# Fitting a helical minibinder to a winged helix protein

A binder at this site has to cover a helical surface on which nonpolar side chains lie among polar ones, without crowding the surface or stripping water from groups that need it. The target was a winged helix DNA-binding protein from Longibaculum muris, and the binder had 68 residues. All structures and outcomes here are model predictions, and none was checked by experiment.

Target sequence: MTENKTLSNLSSVFDSATRIQIMASLTVSPLTYAQLKKICQVTDGKLFRHIDKLIEEGFIEFEKERNDDIKYKRHTIYQLTETGRDTFQQFMKLLMESMI

Starting binder: RFEEIREALKKIDENSKEDKIRAANILGELMREKEKLEKSNLSPEERRAKKKSLRRAAEKIYEILENQ

The binder met the target through its second and third helices. In each trial, a script mutated the best design so far, called the parent. Mutations are always in the binder, and target residues are labelled as such.

## Trial 1: L27V, R55F, Q68T

L27 in helix 2 lay against target I20, F88 and M92, R55 in helix 3 met target M96 and M99, and Q68 grazed target T27. With these mutations, the binder was predicted to bind less tightly. T68 gained a backbone hydrogen bond, but V27 lost target F88 and N25 lost its hydrogen bond to target Q21. Valine may have been too short.

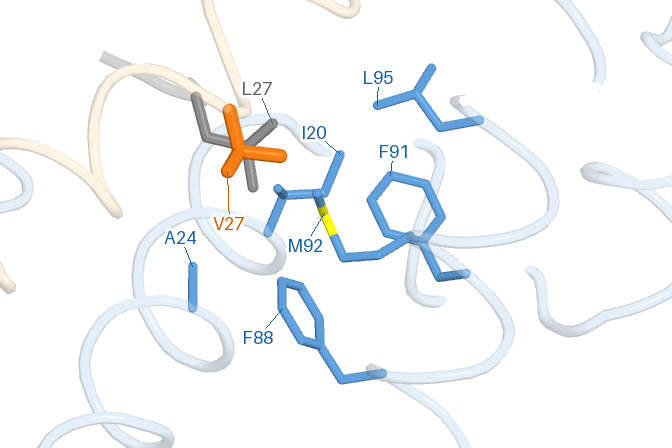
L27V near target I20, F88 and M92, with the old side chain gray, the new one orange and target residues blue. Only one of the repeated predictions is pictured each time, with dashes for its possible hydrogen bonds; the text counts only contacts that most of the models share.

## Trial 2: A24E, L65I

Binder A24 in helix 2 sat against target A24 and S25, and L65 in helix 3 touched target F88. The pair made for a far worse predicted binder. No reliable complex emerged, perhaps because glutamate brought bulk and charge into a tight space.

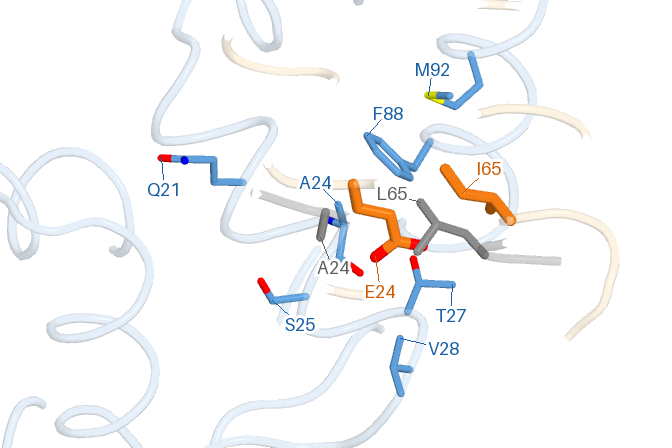
A24E and L65I near target A24, S25 and F88.

## Trial 3: E14T, I21F, N25S

Loop residue E14 had no lasting contact. In helix 2, I21 touched target V28 and I39, and N25 hydrogen-bonded to target Q21. Predicted recognition roughly equalled the parent's. F21 reached target S25, V28 and L31, while S25 of the binder only brushed target Q21, so gains and losses may have cancelled.

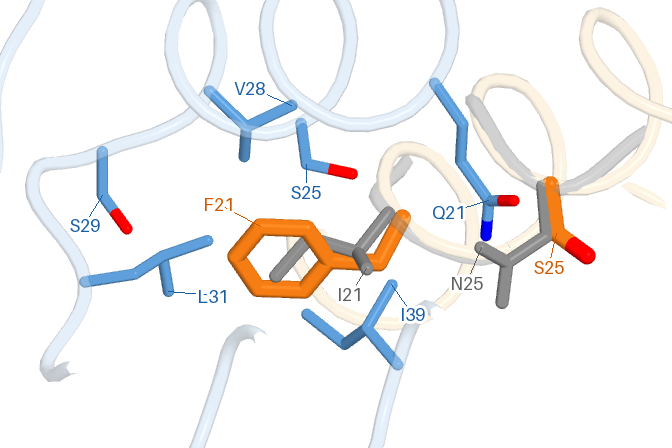
I21F and N25S near target Q21, V28 and L31.

## Trial 4: G28I, K51Y

G28 in helix 2 scarcely reached target A17 and Q21. K51 in helix 3 touched target I100 and hydrogen-bonded to the backbone of target M99. The variant was predicted to bind more tightly and became the parent. I28 settled against target A17, I20 and Q21, and Y51 against target M99. Isoleucine plausibly filled empty space, and it replaced a poor helix former, but neither mutation was tested alone.

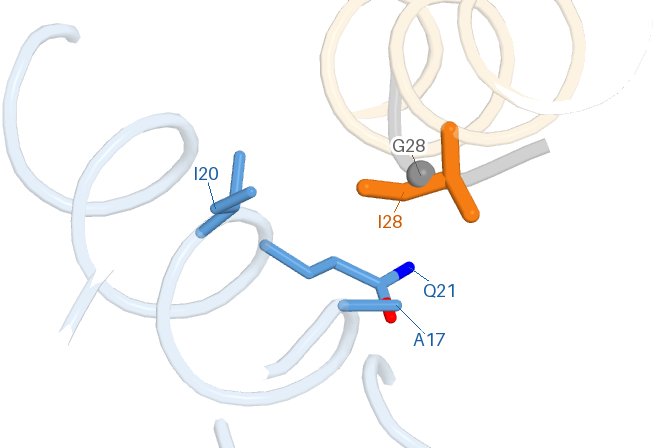
G28I near target A17, I20 and Q21.

## Trial 5: A24L, A58Y

Binder A24 faced target A24 and S25, while A58 in helix 3 lightly touched target M92, M96 and M99. These mutations made for a much poorer binder in the model. No dependable pose was found, and either larger side chain could have held the helices off the target.

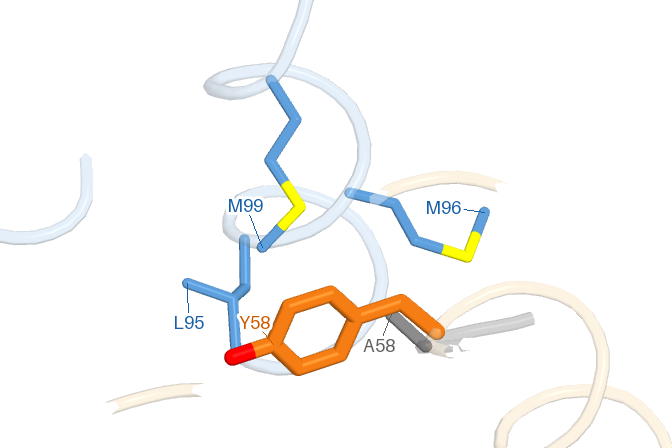
A58Y near target L95, M96 and M99.

## Trial 6: K17G, A24L, L65A

K17 in helix 2 rested on target V28 and S29, binder A24 on target A24 and S25, and L65 on target A24 and F88. Computed recognition fell far below the parent's. The complex was again uncertain. Crowding at position 24 was the recurring suspect, though the other mutations also removed packing surface.

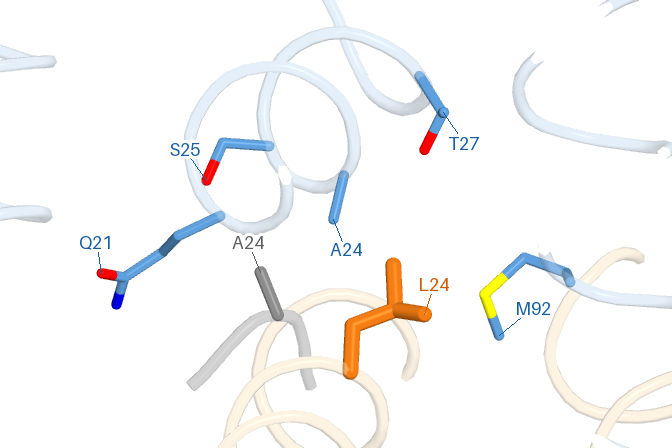
A24L near target Q21, A24 and S25.

## Trial 7: L30N, L54F

L30 in helix 2 and L54 in helix 3 both touched target M99. The variant was expected to bind about as tightly as the parent. N30 made no stable contact, while F54 met target L95 and S98, and R55 hydrogen-bonded to the backbone of target S98. This edge seemed able to rearrange.

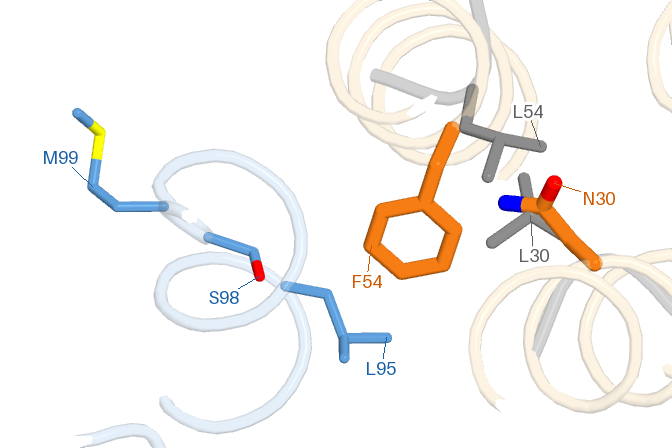
L54F and L30N near target L95, S98 and M99.

## Trial 8: I21V, Y51E

I21 covered target V28, L31 and I39, and Y51 lay on target M99. The predicted result was an essentially unchanged binder. V21 kept target V28 and I39, and E51 still reached target M99, suggesting that position 51 did not need a ring.

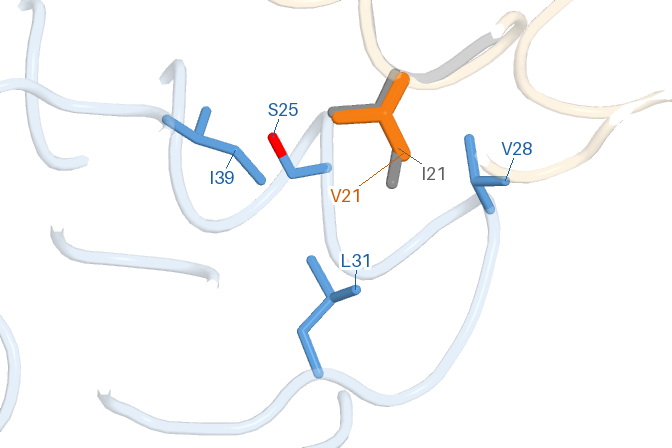
I21V near target V28, L31 and I39.

## Trial 9: A24E, M31K, L65E

Binder A24 and L65 both met target A24, while M31 in helix 2 nestled among target I20, F91 and L95. Modelled recognition was far poorer than the parent's. No credible pose remained. Burying three new charges on largely nonpolar surface would probably be costly.

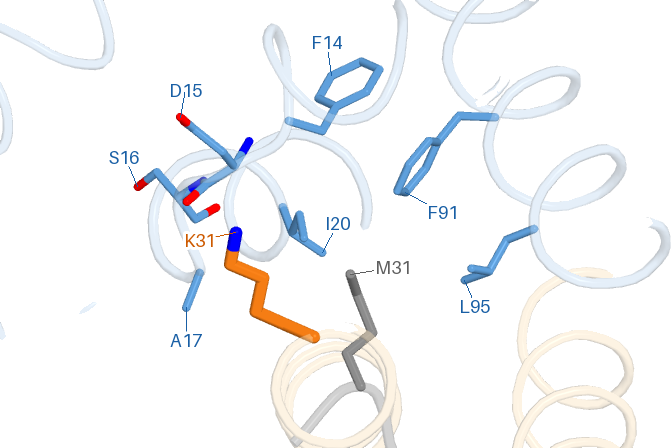
M31K near target I20, F91 and L95.

## Trial 10: Y51F, E59F, Y62F

In helix 3, Y51 touched target M99, E59 touched target M96, and Y62 spanned target Q89, M92 and M96. Predicted binding stayed about as tight. Each phenylalanine kept those partners, so the hydroxyls and the carboxylate apparently added little.

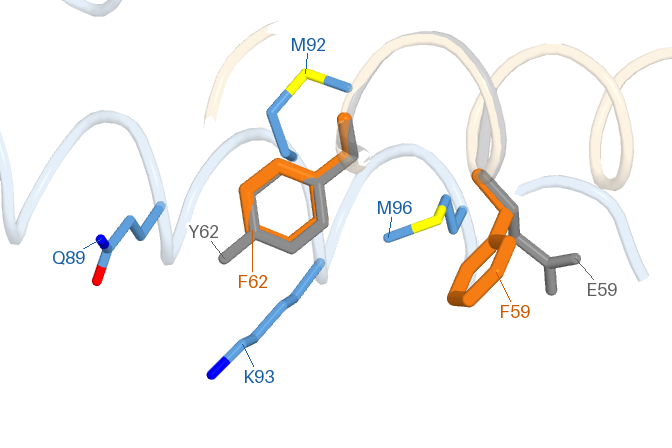
Y62F and E59F near target Q89, M92 and M96.

## Trial 11: I28A, Y51I, L54A

I28 contacted target A17, I20 and Q21, while Y51 and L54 shared target M99. The model gave a comparable binder. A28 lost target I20, which L27 picked up; I51 held target M99, and A54 hardly reached it. Neighbouring residues seemed to compensate, so the full bulk of I28 was not essential.

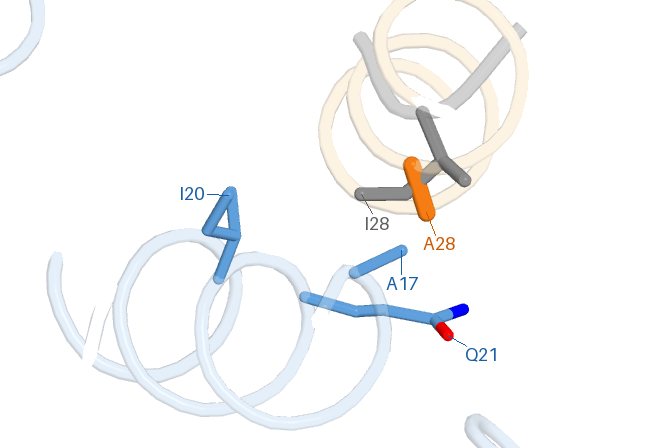
I28A near target A17, I20 and Q21.

## Trial 12: K20I, L27D, E66D

K20 in helix 2 touched target V28, L27 lay on target F88 and M92, and E66 in helix 3 hydrogen-bonded to target Q89. Predicted recognition dropped far below the parent's. The variant could not be placed with confidence. Aspartate against phenylalanine and methionine was the likeliest mismatch.

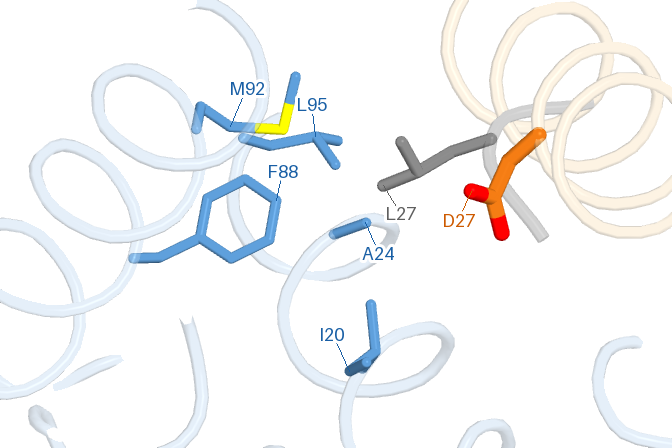
L27D, laid onto the parent's pose, near target F88 and M92.

## Trial 13: L27M, A58S, E66S

L27 touched target F88 and M92, A58 skimmed target M92, M96 and M99, and E66 bonded to target Q89. The variant was predicted to bind much less tightly. M27 lost target M92, S58 met target M99, and S66 lost the hydrogen bond. Leucine's shape may have mattered, but these modest shifts did not fully explain the drop.

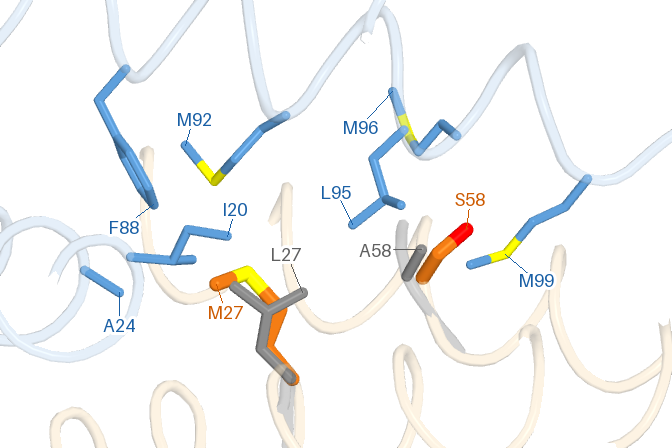
L27M and A58S near target F88, M92 and M99.

## Trial 14: M31Y, L54F, E66K

M31 fitted among target I20, F91 and L95, L54 touched target M99, and E66 bonded to target Q89. Together the mutations made for a worse predicted binder. Y31 kept only target L95, which F54 also met, and K66 left target Q89. Since L54F had been tolerated earlier, the rigid ring at 31 or the charge reversal at 66 seemed more likely responsible.

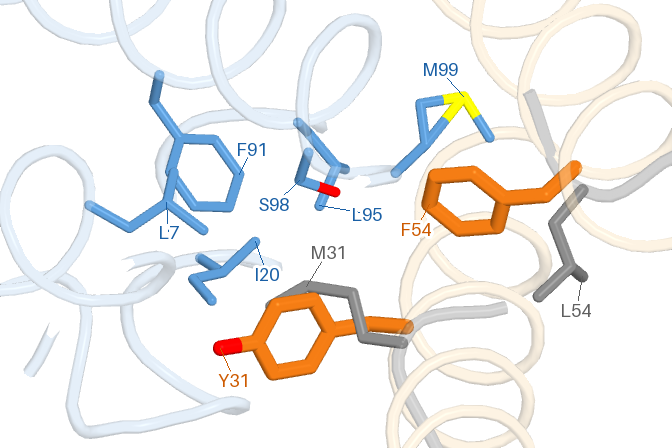
M31Y and L54F near target I20, F91 and L95.

## Trial 15: K17E, I21E

K17 lay along target V28 and S29, and I21 covered target V28, L31 and I39. Recognition was computed to be far poorer than the parent's. E17 barely reached its partners, and E21 kept only target I39. Carboxylates probably suited this nonpolar patch badly, whereas phenylalanine and valine at 21 had been tolerated.

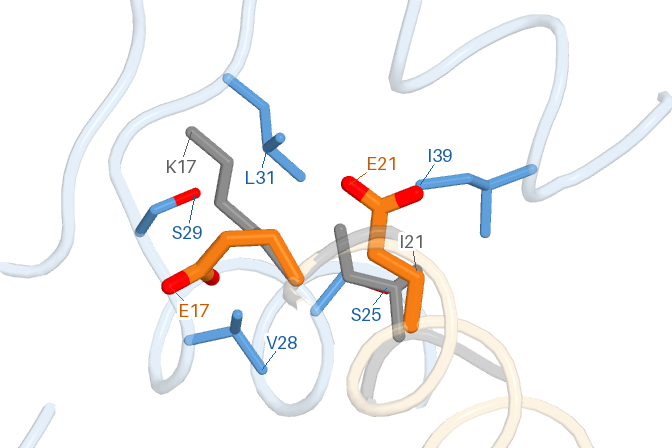
I21E and K17E near target V28, S29, L31 and I39.

## Trial 16: A24L, R55Q, I61N

Binder A24 pressed against target A24 and S25. In helix 3, R55 grazed target M96, M99 and I100, and I61 grazed target M92. Predicted binding was much weaker. As with every enlargement at position 24, no trustworthy pose emerged, again suggesting a lack of room.

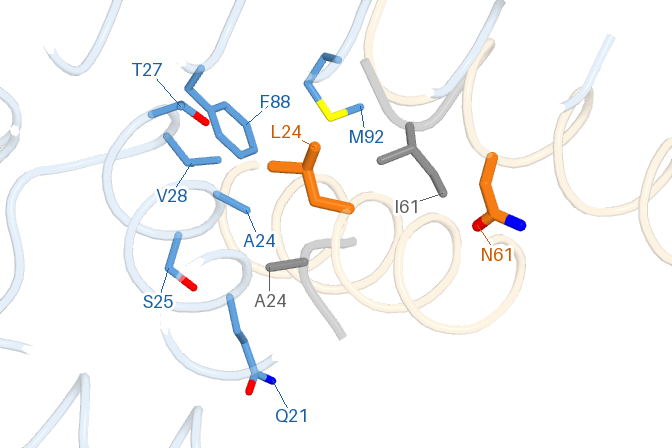
A24L and I61N near target A24, S25 and M92.

## Trial 17: K20R, N25T, Y62W

K20 touched target V28, N25 now only brushed target Q21, and Y62 spanned target Q89, M92 and M96. These mutations made for a better predicted binder and were kept. R20 stayed on target V28, T25 hydrogen-bonded to target Q21, and W62 covered target T27, F88, Q89 and M92. The broader ring and the restored bond may both have helped, although E66 lost its bond to target Q89.

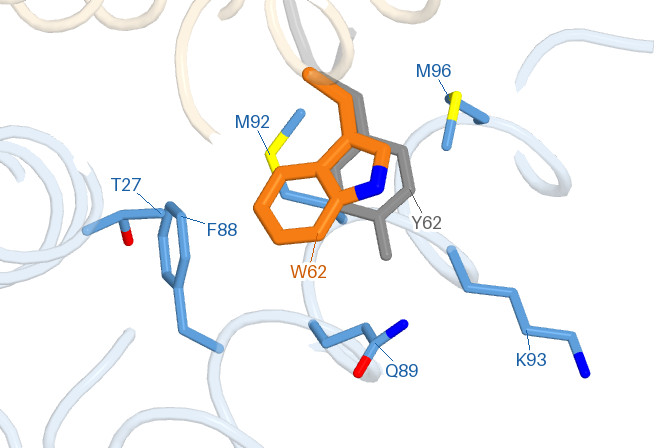
Y62W near target T27, F88, Q89 and M92.

## What this target wants from a binder

The best design came from trial 17 and carried K20R, N25T, G28I, K51Y and Y62W. It was predicted to bind far better than the starting design, with a confidently modelled interface.

Final binder: RFEEIREALKKIDENSKEDRIRAATILIELMREKEKLEKSNLSPEERRAKYKSLRRAAEKIWEILENQ

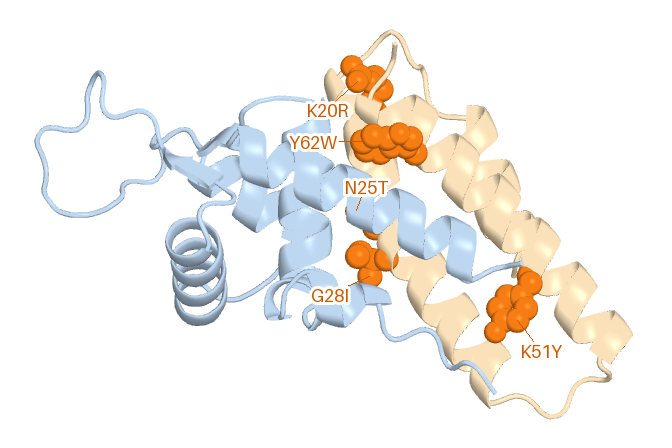
The final complex, with the target pale blue, the binder pale orange and side chains that differ from the start as orange spheres.

The predictions favored a mostly nonpolar face on helix 2: an uncharged, hydrophobic residue at 21 over target V28 and I39, a small alanine at 24, leucine at 27 against target M92, and flexible methionine at 31 among target I20, F91 and L95. Isoleucine at 28 and threonine at 25, bonded to target Q21, belonged to improved designs. On helix 3, the preferred design had a broad aromatic at 62 and leucine at 65, while positions 51, 54 and 59 accepted varied side chains.

The predictions argued against bulk at 24 and against new charges at 21, 24, 27 or 31. Because mutations always came in groups, these preferences remain inferences, best supported at position 24.